The starting design was an 86-residue minibinder directed at a DUF4440 domain-containing protein from Bacteroidota.

Target sequence: MKTAIFSSFLFLLSYNIHAQNRQDIDTNIVKTIEGTIGETYKIISGERGKNRNWEAFRQLFTPDAQISVLVHDTTGRGIVKTYTLEEFVRIGMKYYEEDGFIEYPLKTIIHEYNGIANVFQSYYAKELDIEEEGVNSLQLIFDGERWWITSILWTSNMNGVELPKKYKK

Starting design: MSAKKATVIPLSDNGRKVLVILITSDGERYEMEVYLREFGDHFLVARMLNAKRNKETAYPIIEKDGKKYVEIPFKGEEFEVEIPLR

The binder's fifth strand made backbone hydrogen bonds to target His72 and Met158. Binder Phe39, His42 and Leu44 covered a hydrophobic patch around target Val71 and Ile79, while binder Arg16 and Arg37 lay against target Tyr95 and paired with nearby acidic residues. All structures and binding changes were computed, not measured. Each variant was built from the best binder so far, called the working design, and compared with it.

## Variant 1: His42Tyr, Lys55Arg

His42 rested on target Ile79, and Lys55 grazed target Met158. Modelling the pair suggested better binding, and both edits were kept. Tyr42 stayed on target Ile79, while Arg55 lay against target Asn159. The larger ring or the broad guanidinium group may have improved the fit.

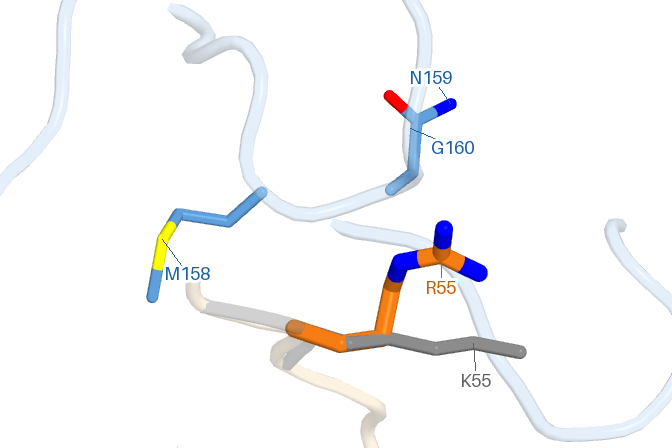
Lys55Arg beside target Met158, Asn159 and Gly160, with the old side chain gray, the new one orange and target residues blue. In every panel, a dashed line is a polar contact in that particular model; the description keeps to bonds found in a majority of the models.

## Variant 2: Asn54Phe, Thr57Ile

Asn54 contacted target Ile130 and Met158 and hydrogen-bonded to the target Glu131 backbone; Thr57 met target Asp73 and Thr74. Predicted binding was roughly preserved, and the working design stood. Ile57 kept the same partners, while Phe54 lay on target Asp129 and Ile130, perhaps offsetting the lost hydrogen bond.

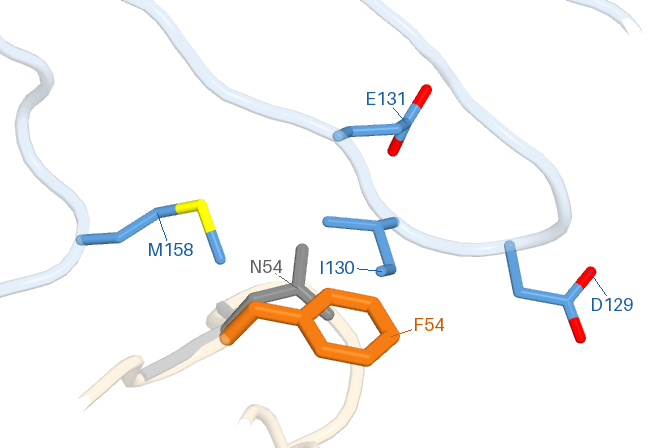
Asn54Phe with target Asp129, Ile130, Glu131 and Met158.

## Variant 3: Arg37Tyr, Phe39Val, Tyr42Glu, Ala46His

Arg37 touched target Tyr95, and Phe39 spanned target Val69, Val71, Lys81 and Tyr83. Tyr42 covered target Ile79, and Ala46 skimmed target Ile130 and Met158. The computed change in binding was a decrease, and the edits were dropped. In a shifted pose, Tyr37 retained target Tyr95, Val39 reached only target Lys81, and Glu42 and His46 had no stable partners. Reduced cover of the hydrophobic patch was a plausible cause.

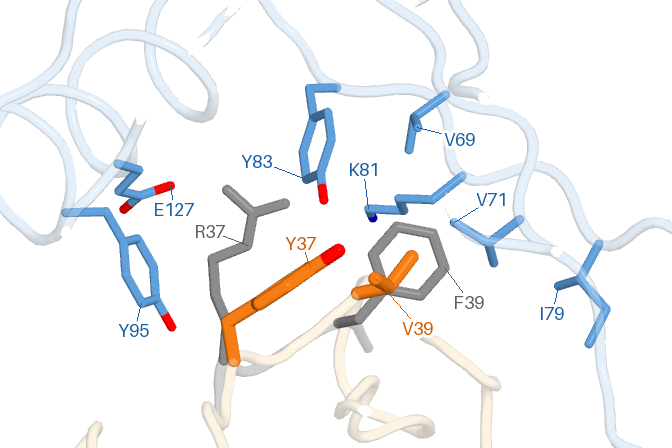
Phe39Val and Arg37Tyr with target Val69, Val71, Lys81, Tyr83 and Tyr95.

## Variant 4: Arg37Ser, Glu38Pro

Arg37 leaned on target Tyr95; Glu38 made a backbone hydrogen bond to that residue and a salt bridge to target Lys94. Predicted binding fell far below that of the working design, which was retained. Ser37 lost contact, Pro38 met target Ile91 and Tyr95, and the binder moved. Proline lacks an amide hydrogen and constrains the backbone, so it may have distorted the third strand.

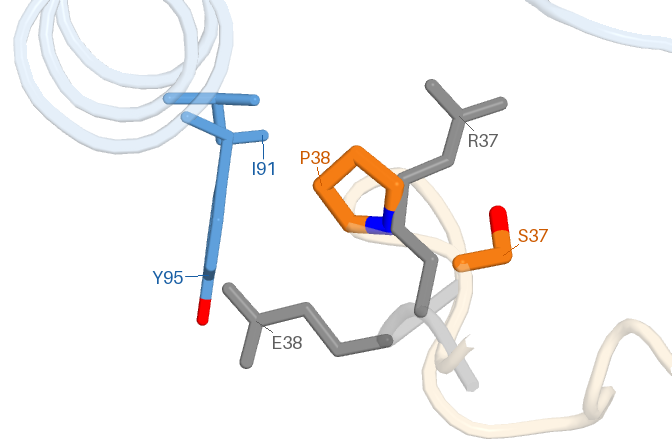
Glu38Pro and Arg37Ser near target Ile91 and Tyr95, with the old binder laid onto the new pose.

## Variant 5: Glu38Arg, Phe39Tyr

Glu38 engaged target Lys94 and Tyr95, and Phe39 sat on the hydrophobic patch. Modelling suggested poorer binding, so neither edit was kept. Arg38 only brushed target Tyr95, and Tyr39 held target Val69 and Tyr83 but lost Val71 and Lys81. Charge reversal near the target lysine, or a hydroxyl on the nonpolar patch, could have been responsible.

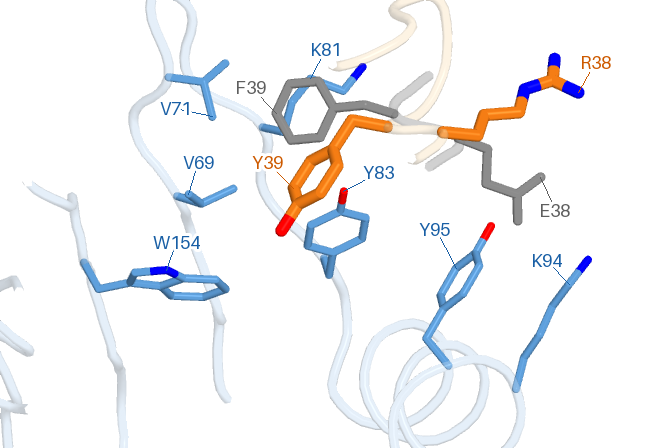
Phe39Tyr and Glu38Arg with target Val69, Val71, Tyr83, Lys94 and Tyr95.

## Variant 6: Glu38Asp, Phe39Leu, Met48Arg, Asn54Phe

Glu38 paired with target Lys94, Phe39 covered the hydrophobic patch, Met48 scarcely reached target Asp129, and Asn54 met target Ile130, Glu131 and Met158. Predicted binding improved, and all four edits entered the working design. Asp38 kept only the backbone bond to target Tyr95, and Leu39 only the contact with target Val71. Arg48 formed a salt bridge with target Asp129, as did binder Arg37 with target Glu127, and Phe54 covered target Asp129, Ile130 and Met158. Charge pairing and nonpolar packing may both have helped, but no edit was isolated.

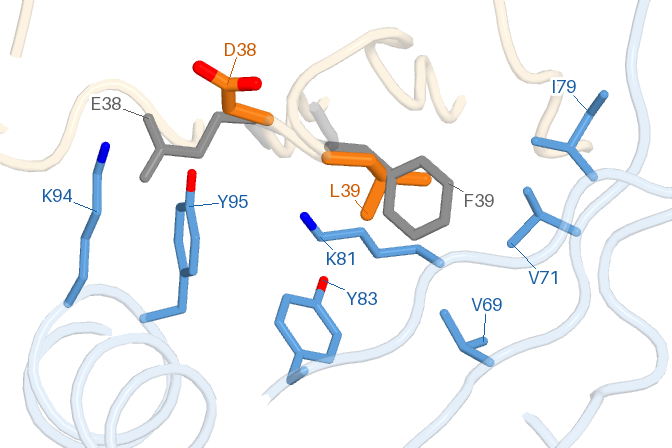
Phe39Leu and Glu38Asp with target Val71, Tyr83, Lys94 and Tyr95.

## Variant 7: Asp13Leu, Asn14Asp

In a binder loop, Asp13 grazed target Glu98, while Asn14 touched it and hydrogen-bonded to target Asp99 and the target Lys94 backbone. The computed binding change was negligible, and the edits were set aside. Leu13 had no lasting contact, and Asp14 placed a like charge near target Glu98. Binder Arg16 switched a salt bridge from target Glu127 to Glu98, possibly compensating.

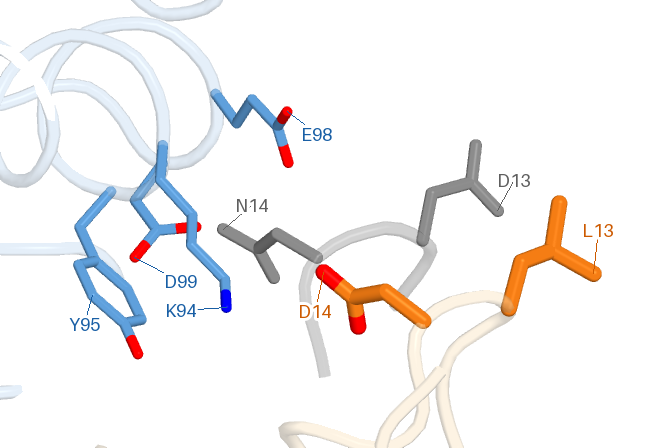
Asn14Asp and Asp13Leu with target Lys94, Glu98 and Asp99.

## Variant 8: Phe54Pro, Glu56Gln

Phe54 covered target Asp129, Ile130 and Met158, and Glu56 shared a backbone hydrogen bond with that methionine. The variant was predicted to underperform the working design and was discarded. Gln56 kept the old contacts, but Pro54 hardly met the target, and binder Arg48 lost its salt bridge. Replacing a large side chain with proline in a strand was the likelier cause.

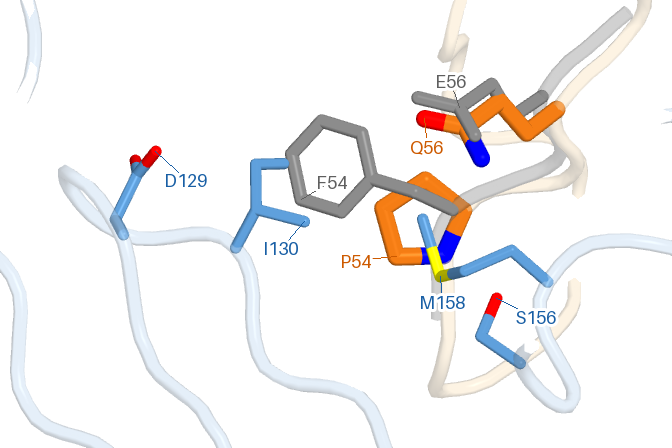
Glu56Gln and Phe54Pro with target Asp129, Ile130 and Met158.

## Variant 9: Leu44Val, Arg55Asn

Leu44 rested on target Val71, and Arg55 on target Asn159. Modelling pointed to poorer binding, and the working design stood. Val44 still reached target Val71, whereas Asn55 only skimmed target Met158. Either shorter side chain may have loosened the fit.

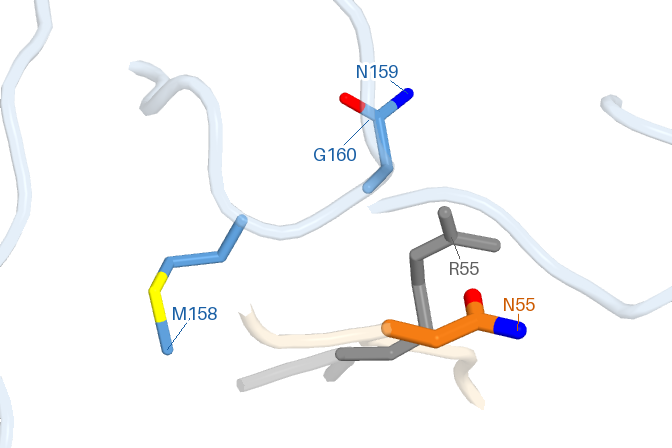
Arg55Asn with target Met158, Asn159 and Gly160.

## Variant 10: Asp38Leu, Leu44Tyr

Asp38 made a backbone hydrogen bond to target Tyr95, and Leu44 contacted target Val71. Predicted binding was severely impaired, and both edits were rejected. Leu38 lost the bond, while Tyr44 remained on target Val71. The lost bond or crowding by the ring may have contributed, though the contacts did not explain so large a drop.

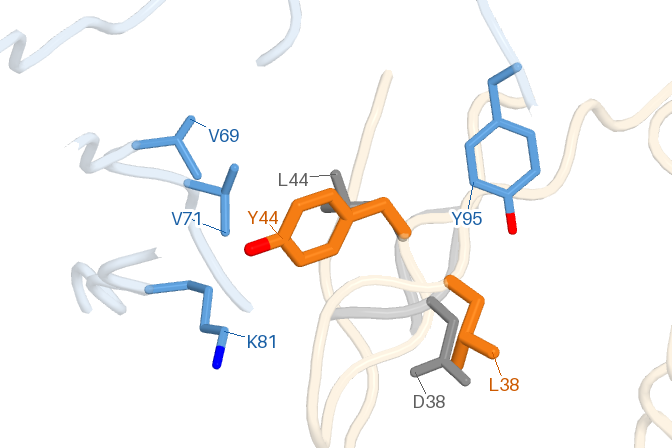
Leu44Tyr and Asp38Leu with target Val69, Val71, Lys81 and Tyr95.

## Variant 11: Arg53Pro, Arg55Ser

Arg53 formed a salt bridge with target Glu162, and Arg55 lay on target Asn159. The expected effect on binding was a decrease, so the edits were dropped. Pro53 left the target, and Ser55 merely brushed target Met158. Lost charge pairing and a proline in the fifth strand were both plausible costs.

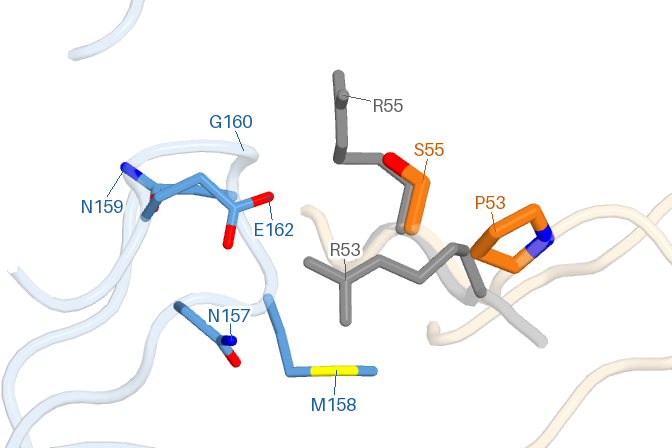
Arg55Ser and Arg53Pro with target Met158, Asn159 and Glu162.

## Variant 12: Asp13Ala, Arg37Ser

Asp13 grazed target Glu98, while Arg37 touched target Tyr95 and paired with target Glu127. Predicted binding paralleled that of the working design, which was retained. Neither new residue held a contact. Arg37 therefore appeared dispensable here, pointing to Glu38Pro as the likelier problem in variant 4.

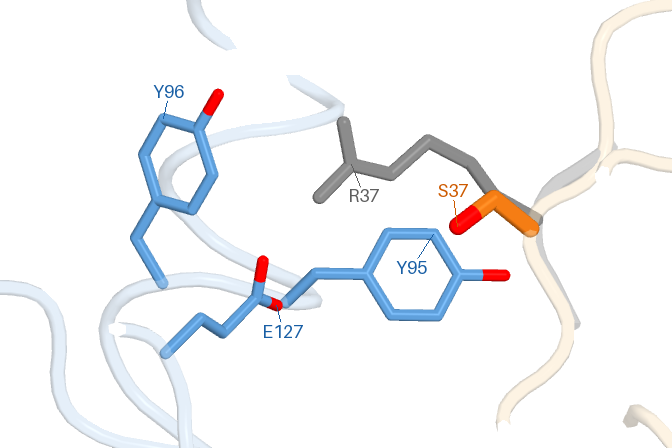
Arg37Ser with target Tyr95, Tyr96 and Glu127.

## Variant 13: Arg16His, Arg55Thr

Arg16 lay on target Tyr95 and formed salt bridges with target Asp99 and Glu127; Arg55 met target Asn159. Modelling suggested essentially unchanged binding, and neither edit was adopted. His16 contacted target Lys94, Tyr95 and Glu98 and hydrogen-bonded to target Asp99, perhaps making up for the salt bridges. Thr55 only grazed target Met158, so the contact with target Asn159 seemed inessential.

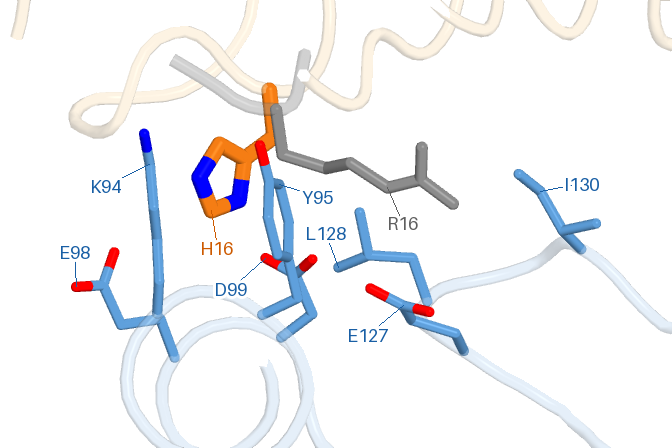
Arg16His with target Lys94, Tyr95, Glu98, Asp99 and Glu127.

## Variant 14: Arg16Val, Arg55Glu

Arg16 again began against target Tyr95, Asp99 and Glu127, and Arg55 against target Asn159. Computed binding was impaired, and the working design stood. Val16 kept only target Tyr95, and Glu55 skimmed target Met158. Unlike histidine, valine offered no substitute polar bond, and glutamate may have suited this acidic surface poorly.

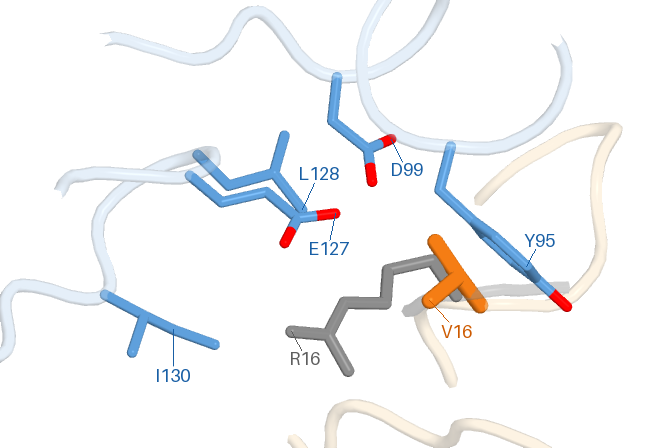
Arg16Val with target Tyr95, Asp99 and Glu127.

## Variant 15: Phe54Leu, Arg86Gln

Phe54 covered target Asp129, Ile130 and Met158; Arg86 paired with target Glu98 but sat near target Lys94. The predicted change in binding was close to none, and the edits were not kept. Leu54 retained target Ile130 and Met158, which apparently sufficed. Gln86 lost contact, removing an attraction and a repulsion that may have cancelled.

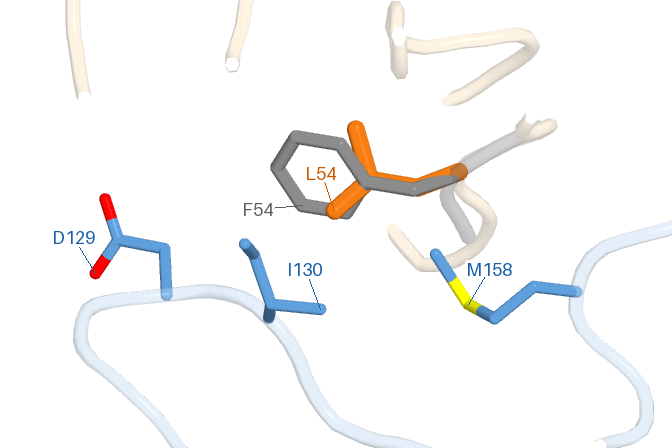
Phe54Leu with target Asp129, Ile130 and Met158.

## Variant 16: Ala46Thr, Thr57Ile

Ala46, in the fourth strand, scarcely reached target Ile130 and Met158, and Thr57 touched target Asp73 and Thr74. The variant outperformed the working design in predicted binding and replaced it. Thr46 settled against both nonpolar target residues, while Ile57 kept the old partners. Since Thr57Ile had also appeared in the neutral variant 2, gap filling by Thr46 was the likelier explanation, though it was never tested alone.

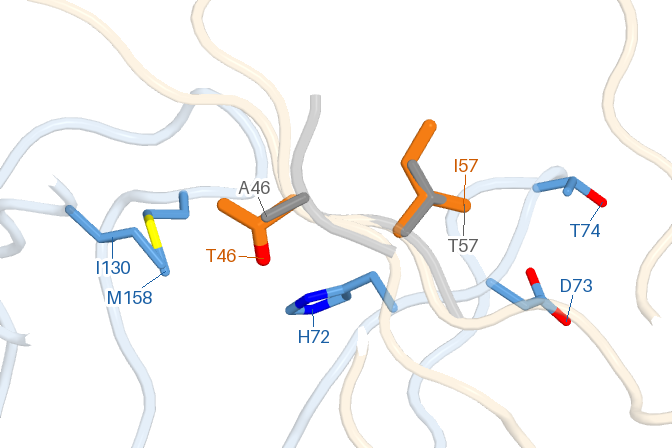
Thr57Ile and Ala46Thr with target Asp73, Thr74, Ile130 and Met158.

## Variant 17: Lys17Arg, Lys52Glu

Lys17 formed a salt bridge with target Asp129, and Lys52 had no regular target partner. Modelling suggested about the same binding, so the working design remained. Arg17 traded the bridge for contact with target Leu128, possibly an even exchange, and Glu52 stayed unengaged.

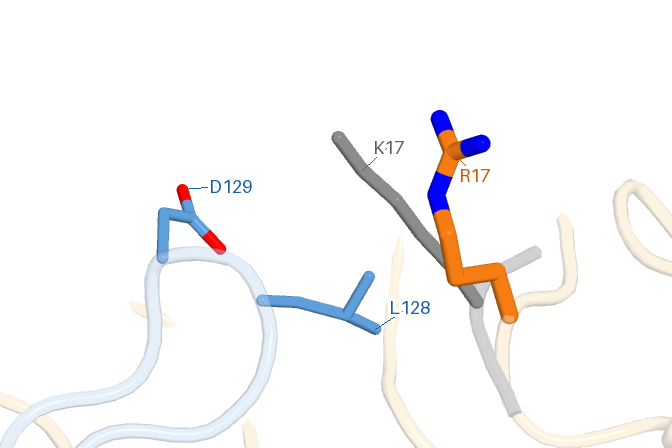
Lys17Arg with target Leu128 and Asp129.

## The final design

Variant 16 was the best overall, with a confidently modelled interface and far better predicted binding than the starting design. It carried Glu38Asp, Phe39Leu, His42Tyr, Ala46Thr, Met48Arg, Asn54Phe, Lys55Arg and Thr57Ile.

Final sequence: MSAKKATVIPLSDNGRKVLVILITSDGERYEMEVYLRDLGDYFLVTRRLNAKRFREIAYPIIEKDGKKYVEIPFKGEEFEVEIPLR

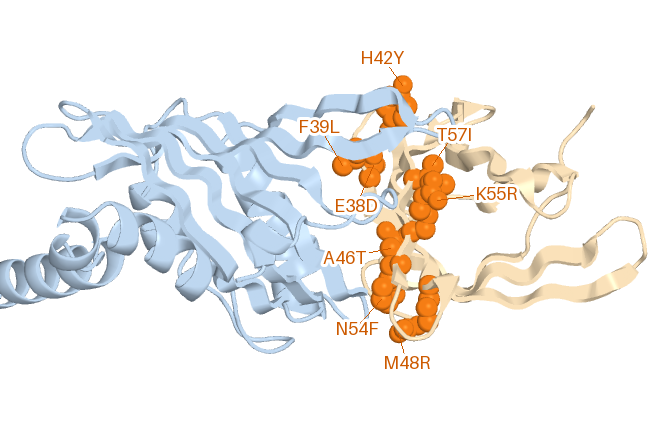
The final complex, with the target pale blue, the binder pale orange and side chains that differ from the start as orange spheres.

## What the target wants from a binder

The predictions favored close packing on two nonpolar areas. Binder Leu39, Tyr42 and Leu44 covered target Val71 and Ile79, while binder Thr46 and Phe54 covered target Ile130 and Met158, with leucine tolerated at 54. The backbones of binder positions 56 and 58 tied the fifth strand to target Met158 and His72.

Around this core, the predictions favored a binder with a hydrogen-bonding side chain at 16, near target Asp99, an acidic residue at 38, and arginine at 55, although threonine was tolerated there. Binder Arg48 arrived with a gain, but its salt bridge did not persist in the final model. Binder positions 13, 14, 17, 37, 52 and 86 accepted changes.

Because edits came in groups, the liabilities remained inferences. The predictions disfavored variants with proline in the binder's contacting strands, valine or tyrosine at 39 or 44, valine at 16, or glutamate at 42 or 55.